# Mutating a nanobody against a Pelagibacterium luteolum response regulator

The target is a response regulator receiver domain-containing protein from Pelagibacterium luteolum.

Target sequence: MIRVLYVEDESLLAISVEEVMESEGYRVQLAHDGDEGLELASSFNPQIIVTDYMMPRLDGLSMVRKLREAGVTVPVIVTTAVPEESLSPELQEQYDIYLGKPFTDAEIIDALRRFNVTV

Starting nanobody, numbered sequentially rather than by an antibody scheme: QVQLQESGGGLVQAGGSLRLSCTASGRTLSRYVVGWFRQAPGKEREFVATVNHRGVVTDYADSVKGRFTISRDNAKNTVYLQMNSLKPEDTAVYYCAATKSRSLLTRDKYDYWGQGTQVTVSS

The two are predicted to dock like this:
């Protein structure tokens, strides 16, 4: 199973999207903020990270920057209602796929399938 | 701002191979998603392949899957399209295109386009 770390502070959304990804054969670990995401990236060893941007304390793209600085190269999907064009170039360097909120079940699954990850 | 130039087109027999290159001047491609598109005479321009800025996300049109490979070398500021097992229906003008957008919701949101290179596959 492909391991996905899903970082999302909105509990109902997080559980709903986790269920969709698991139903499509992904192994999902939830994190509720960027600090938990940093910790779980090490212990869960994800193959894909899906993260919200705007989260309290450590936002999702700052979390990814810290992971990149630690040598982590895992593919990243950012999910956010913030328009992509309003993100700075430095923030845009942190993710591989932008997925605008709101998104459908099909859209998140399509985004995950775009990565050429081998089990 | 970004000026794209395709190269590597030409005439080839069916079953043959070509490698197209897309280079940029003025600015680097390292922050851009790059795609290849093609347009045959009398047809709409169609998507062929795309690669994200890090080279870890790729996508292909069904008609070219398994035959074409997109890749990039950011150190050389170049994106490649390796075209194998070419068929006469692959005959078209091939365009490279670039965008900063990393959304996968549309394949038609590209900001910069090259002038195109002709690929002709004879039977």
């Amino acid at each position: 199973m492909i391991r996905v770390l899903y970082v999302e502070d909105e509990s109902l959304l997080a559980i709903s999207v986790e269920e969709v990804m698991e139903s499509e054969g992904y192994r999902v670990q939830l994190a509720h903020d960027g600090d938990e995401g940093l910790e779980l990236a090490s212990s869960f060893n994800p193959q894909i990270i899906v993260t919200d941007y705007m989260m309290p304390r450590l936002d999702g793209l700052s979390m990814v920057r810290k992971l990149r600085e630690a040598g982590v190269t895992v593919p990243v999907i950012v999910t956010t209602a913030v328009p992509e064009e309003s993100l700075s170039p430095e923030l845009q360097e942190q993710y591989d796929i932008y997925l605008g909120k709101p998104f459908t079940d099909a859209e998140i699954i399509d985004a995950l399938r775009r990565f050429n990850v081998t089990v | 701002q970004v000026q794209l130039q395709e190269s590597g087109g030409g005439l080839v027999q069916a079953g043959g191979s070509l490698r197209l290159s897309c280079t940029a001047s003025g600015r680097t491609l390292s922050r851009y998603v790059v795609g290849w598109f093609r347009q045959a005479p009398g047809k709409e321009r169609e998507f062929v392949a795309t690669v994200n800025h890090r080279g870890v996300v790729t996508d292909y049109a069904d008609s070219v899957k398994g035959r074409f490979t997109i890749s990039r070398d950011n150190a050389k500021n170049t994106v490649y399209l390796q075209m194998n097992s070419l068929k006469p229906e692959d005959t078209a003008v091939y365009y490279c295109a670039a965008t900063k957008s990393r959304s996968l919701l549309t394949r038609d949101k590209y900001d910069y386009w090259g002038q195109g290179t002709q690929v002709t596959v004879s039977s």

All structures and binding outcomes here are computed predictions, not laboratory measurements.

## R54G and R102S

The binder's R54, in CDR2, formed a salt bridge with target D96 and a hydrogen bond to the target's T73 backbone. Its R102, in CDR3, lay against target Y95 and D96 and bonded through its backbone to E84 and Y98.

The predicted effect of R54G and R102S on affinity was detrimental. No reliable pose emerged, perhaps because short residues could not replace the arginines' reach and charge. The starting design remained the baseline.

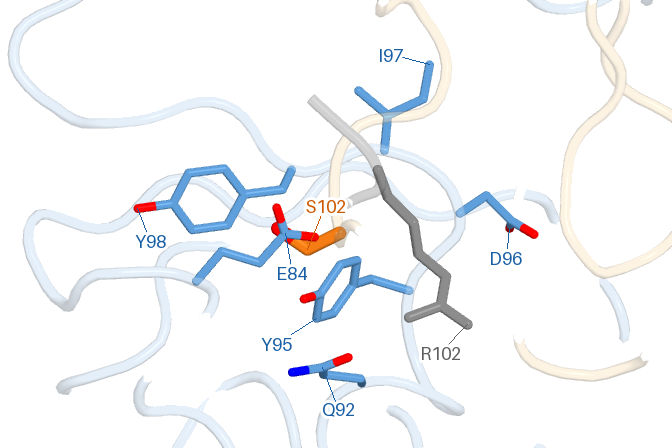
R102S on the baseline pose near target E84, Y95, D96 and Y98, with the old side chain gray, the new one orange and target residues blue. Only one of the repeated predictions is pictured each time, with dashes for its possible hydrogen bonds; the text counts only contacts that most of the models share.

## R54F and L104Y

This candidate replaced R54, the partner of target D96, and CDR3's L104, which rested on target I97, A111 and R114.

Versus the baseline, it was probably the weaker binder, and its placement was uncertain. Phenylalanine cannot form a salt bridge, and tyrosine may have fitted poorly.

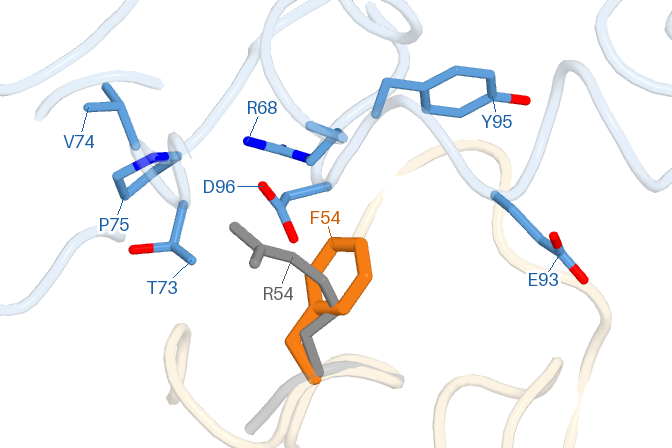
R54F on the baseline pose near target R68, T73 and D96.

## R31H, N52L and V56A

In CDR1, R31 formed a salt bridge with target E93. In CDR2, N52 hydrogen-bonded to target D96, and V56 leaned against it.

With these mutations, the binder was predicted to bind less tightly. It could not be placed reliably. Leucine may have deprived the target's aspartate of a polar partner.

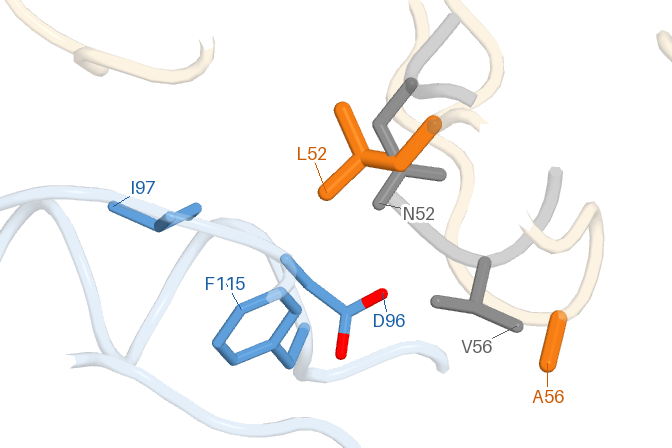
V56A and N52L near target D96, I97 and F115.

## R31G and S101E

Here R31, paired with target E93, changed alongside CDR3's S101, which hydrogen-bonded to target E84.

Predicted binding was worse than the baseline's, with no dependable pose. A glutamate beside target E84 could have introduced repulsion.

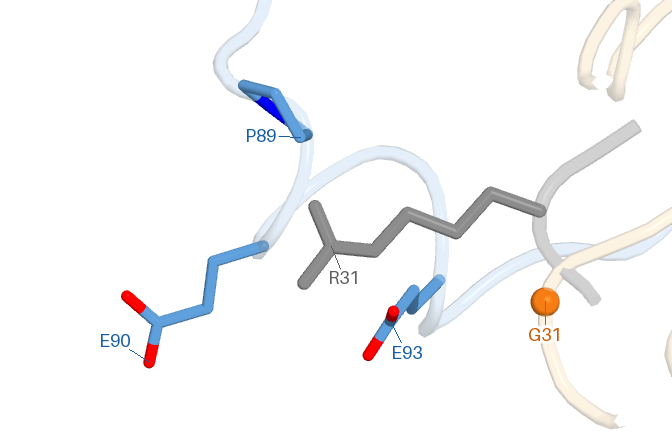
R31G near target P89, E90 and E93.

## R31D, V57A and L104H

The binder's R31 paired with target E93, while CDR2's V57 covered target I97, R114 and F115. Its L104 touched target I97, A111 and R114.

Together, these mutations were predicted to be highly beneficial, and the candidate became the baseline. The binder's H104 lay against target L99 and E107 and made a backbone hydrogen bond with Y98, a strand residue. A57 still touched target R114 and F115. A smaller residue at 57 and a polar ring at 104 may have seated the loops better, although neither was tested alone. D31 faced the like charge of target E93, so the old salt bridge was apparently dispensable.

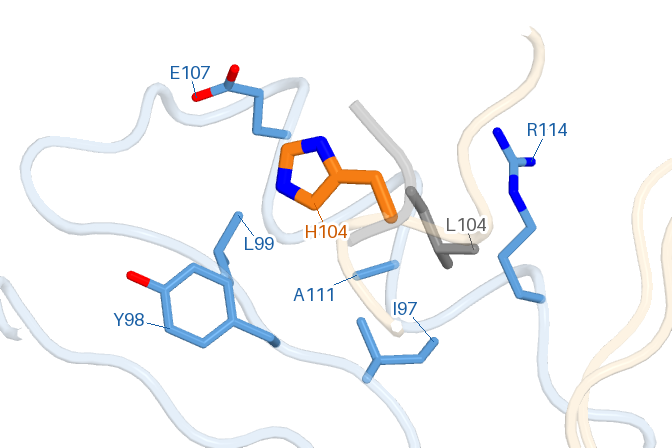
L104H near target Y98, L99, E107 and R114.

## A57Y, S101D and S103R

The binder's A57 sat against target R114 and F115, S101 bonded to target E84, and CDR3's S103 only grazed target E84 and Y98.

This candidate was expected to bind far less avidly than the baseline and had no convincing pose. Tyrosine may have crowded its site, and aspartate, like glutamate earlier, may have repelled target E84.

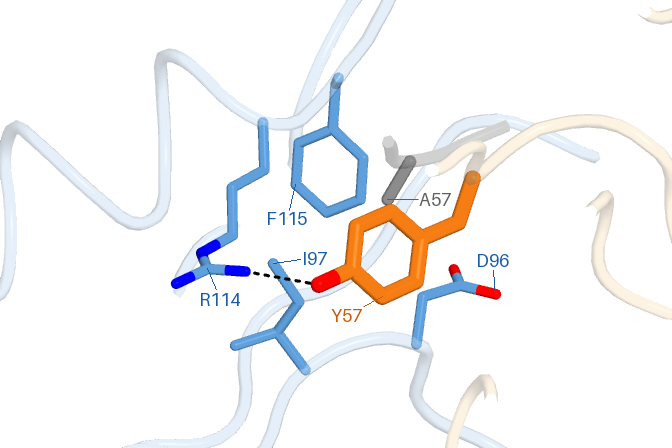
A57Y near target I97, R114 and F115.

## R54T, R102G and S103Q

The binder's R54 paired with target D96, and S103 made little contact. R102 touched target E84, Y95, D96 and Y98 and now also bonded to the Q92 backbone.

The predicted effect on affinity was strongly detrimental. The pose was unresolved, plausibly because both arginines were again missing.

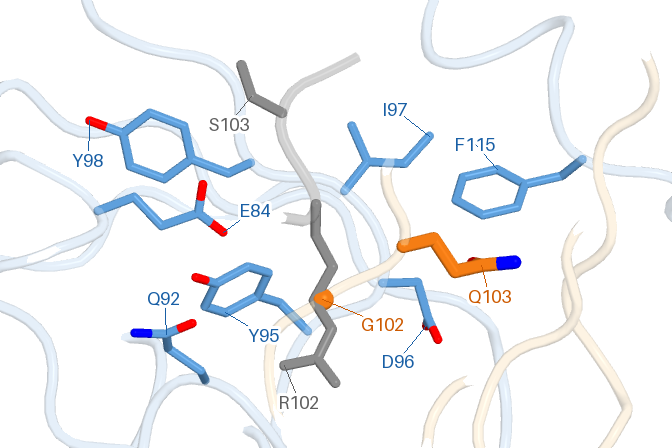
R102G and S103Q near target E84, Q92, Y95 and Y98.

## K100R and L105H

Both CDR3 positions were peripheral: K100 brushed target E84 and Q92, and L105 brushed target R114.

Versus the baseline, this variant was probably the stronger binder, and both mutations were carried forward. R100 only grazed target Q92, and H105 only grazed target E107. Such faint contacts did not explain the gain.

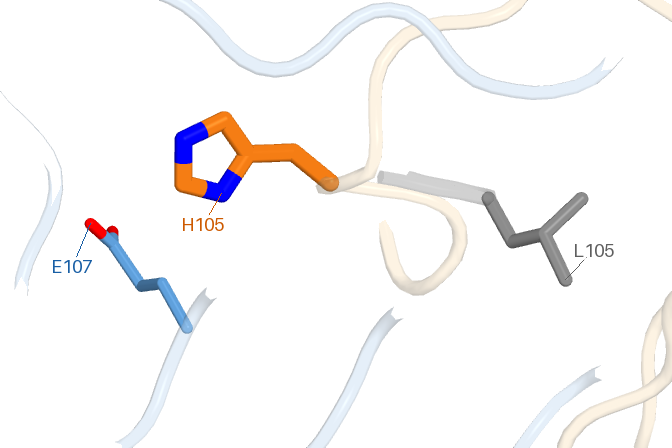
L105H near target E107, with the old binder overlaid on the new pose.

## T106S and D108E

In CDR3, T106 lay against target R114 and hydrogen-bonded to it, whereas D108 had no lasting target contact.

With these mutations, the binder was predicted to bind much less tightly. Neither new residue held a steady contact. The binder's D59 lost its salt bridge to target R114 and S101 its bond to target E84, although R102 gained a salt bridge with E84. Threonine's methyl group may have helped hold the loop in place, but D108E could also have contributed.

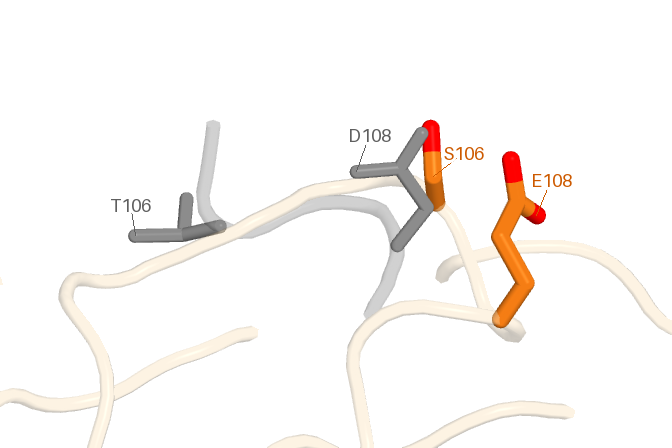
T106S and D108E, with the old binder overlaid on the new pose and no target residue close enough to draw.

## R54L and R102F

The binder's R54 bonded to target T73 and D96, while R102 engaged target E84, Q92, Y95 and Y98.

Predicted binding was far worse than the baseline's, and no trustworthy pose was found. Hydrophobic bulk seemed a poor substitute for charged hydrogen-bond donors.

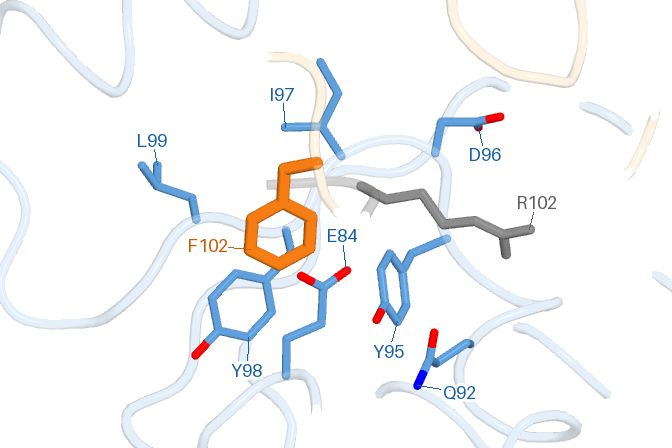
R102F on the baseline pose near target E84, Q92, Y95 and Y98.

## H53W and H104L

CDR2's H53 skimmed target Y95 and D96. The binder's H104 touched target L99 and hydrogen-bonded to E107, and its backbone bonded to target Y98 and R114.

This pair was predicted to be highly detrimental. W53 settled on target E93, and L104 made a backbone bond with target D96 instead of Y98. The binder's R102 shifted toward target E93, and both it and S101 lost their bonds to E84. The result supported a role for histidine at 104, since leucine's side chain cannot hydrogen-bond, though the tryptophan might also have displaced the binder.

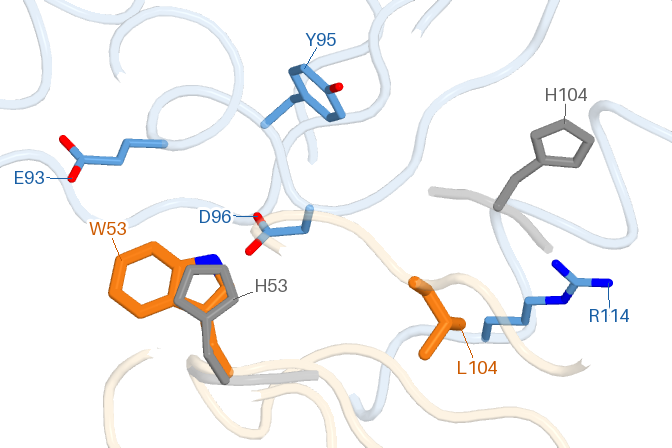
H104L and H53W near target E93, Y95, D96 and R114, with the old binder overlaid on the new pose.

## V56Q, S101I and R102N

The binder's V56 touched target D96 and F115 and shared a backbone bond with N116. S101 and R102 both bonded to target E84.

This candidate was expected to bind far less avidly than the baseline, and its position was uncertain. Losing serine's hydroxyl and arginine's length may have loosened CDR3.

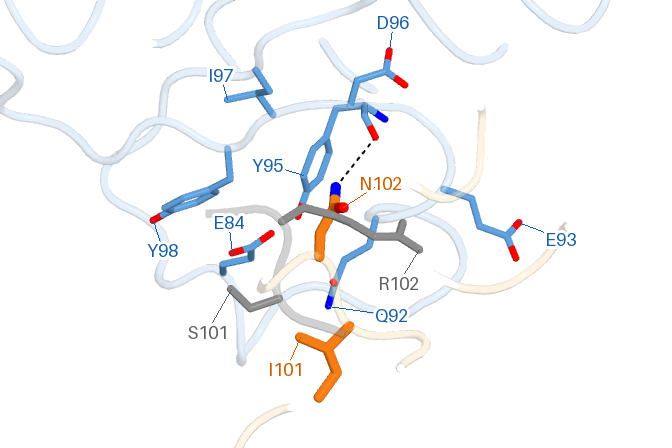
R102N and S101I near target E84, Q92 and Y95.

## R100S, S101N and R102S

In this CDR3 stretch, R100 grazed target Q92, S101 bonded to target E84, and R102 engaged target E84, Q92, Y95 and Y98.

The predicted effect on affinity was strongly detrimental. S100 had no stable contact, N101 brushed target Q92, and S102 bonded only to target E84. The binder's H104 also lost its hold on target Y98 and L99, suggesting that this stretch supported the rest of the loop.

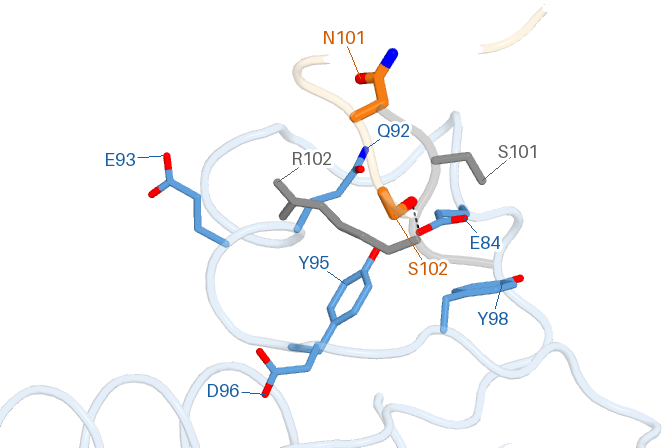
R102S and S101N near target E84, Q92, Y95 and Y98.

## A57Q and R102Y

The binder's A57 now nestled against target I97, R114 and F115, while R102 lay on target Y95 and bonded to E84, Q92 and Y98.

Versus the baseline, this variant was probably much the weaker binder. No clear pose formed. Glutamine may have been too large, and tyrosine may have failed to reproduce arginine's bonding.

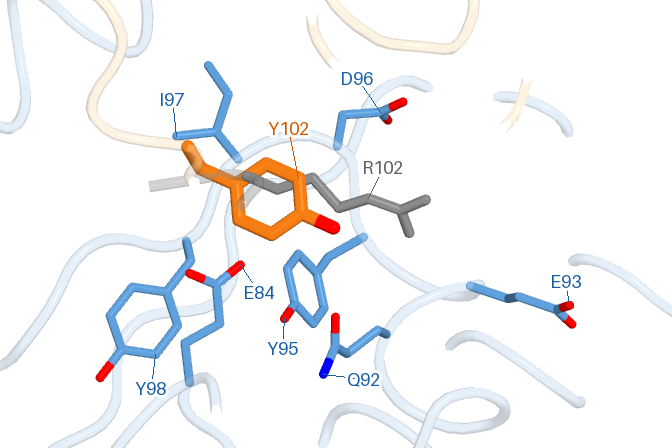
R102Y on the baseline pose near target E84, Q92, Y95 and Y98.

## R54Y, A57E and R102H

These mutations replaced the binder's R54 at target D96, A57 at target I97 and F115, and R102 at target Q92 and Y95.

The binder was predicted to bind much less tightly and could not be positioned reliably. Removing positive charges while adding a negative one probably suited this acidic surface poorly.

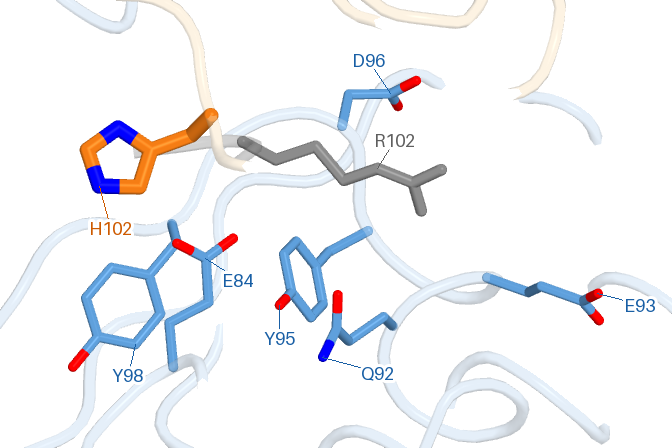
R102H on the baseline pose near target E84, Q92, Y95 and Y98.

## V56Q, R102F and T106D

The binder's V56 touched target D96 and F115, R102 lay on target Y95, and T106 bonded to target R114.

Predicted binding was far worse than the baseline's, without a credible pose. Aspartate might have paired with target R114, but any benefit could have been masked by the other mutations, both seen in earlier unfavorable candidates.

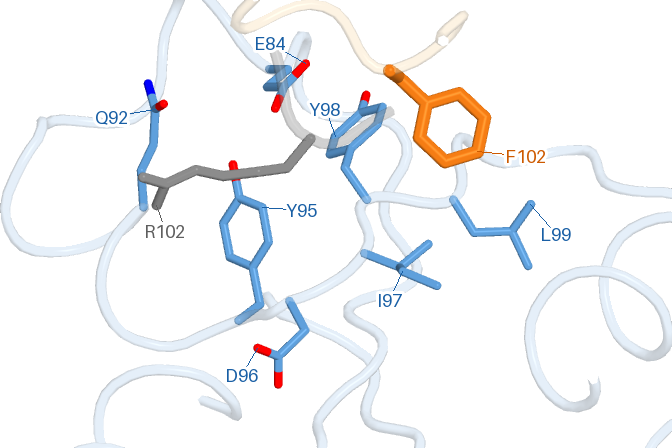
R102F on the baseline pose near target E84, Q92, Y95 and Y98.

## The final design

The best design carried R31D, V57A, K100R, L104H and L105H. It had a confidently modelled interface and was predicted to bind far better than the starting nanobody.

Final sequence: QVQLQESGGGLVQAGGSLRLSCTASGRTLSDYVVGWFRQAPGKEREFVATVNHRGVATDYADSVKGRFTISRDNAKNTVYLQMNSLKPEDTAVYYCAATRSRSHHTRDKYDYWGQGTQVTVSS

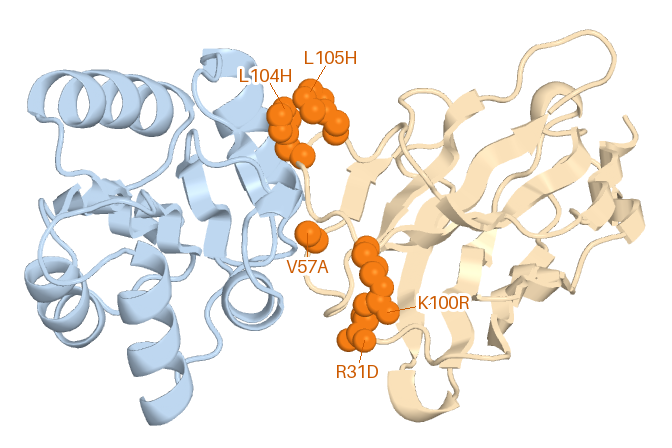
The final complex, with the target pale blue, the binder pale orange and side chains that differ from the start shown as orange spheres.

## What the target wants from a binder

The predictions favored polar partners for target D96 and E84. Binder R54 and N52 met D96, while the hydroxyl of S101 and the backbone of R102 met E84. R102 also reached target Q92, Y95 and Y98.

Around target I97, R114 and F115, the models favored compact binder residues, V56 and A57. Binder T58 bonded to target R114 and N116, and the acidic D59 and hydroxyl-bearing T106 held R114. Histidine at binder position 104 combined contact with target L99 and hydrogen bonding to E107.

The predictions argued against replacing either arginine at 54 or 102, putting an acid at 101, enlarging A57, or returning 104 to leucine. Because mutations always came in groups, these preferences remained inferences rather than isolated effects.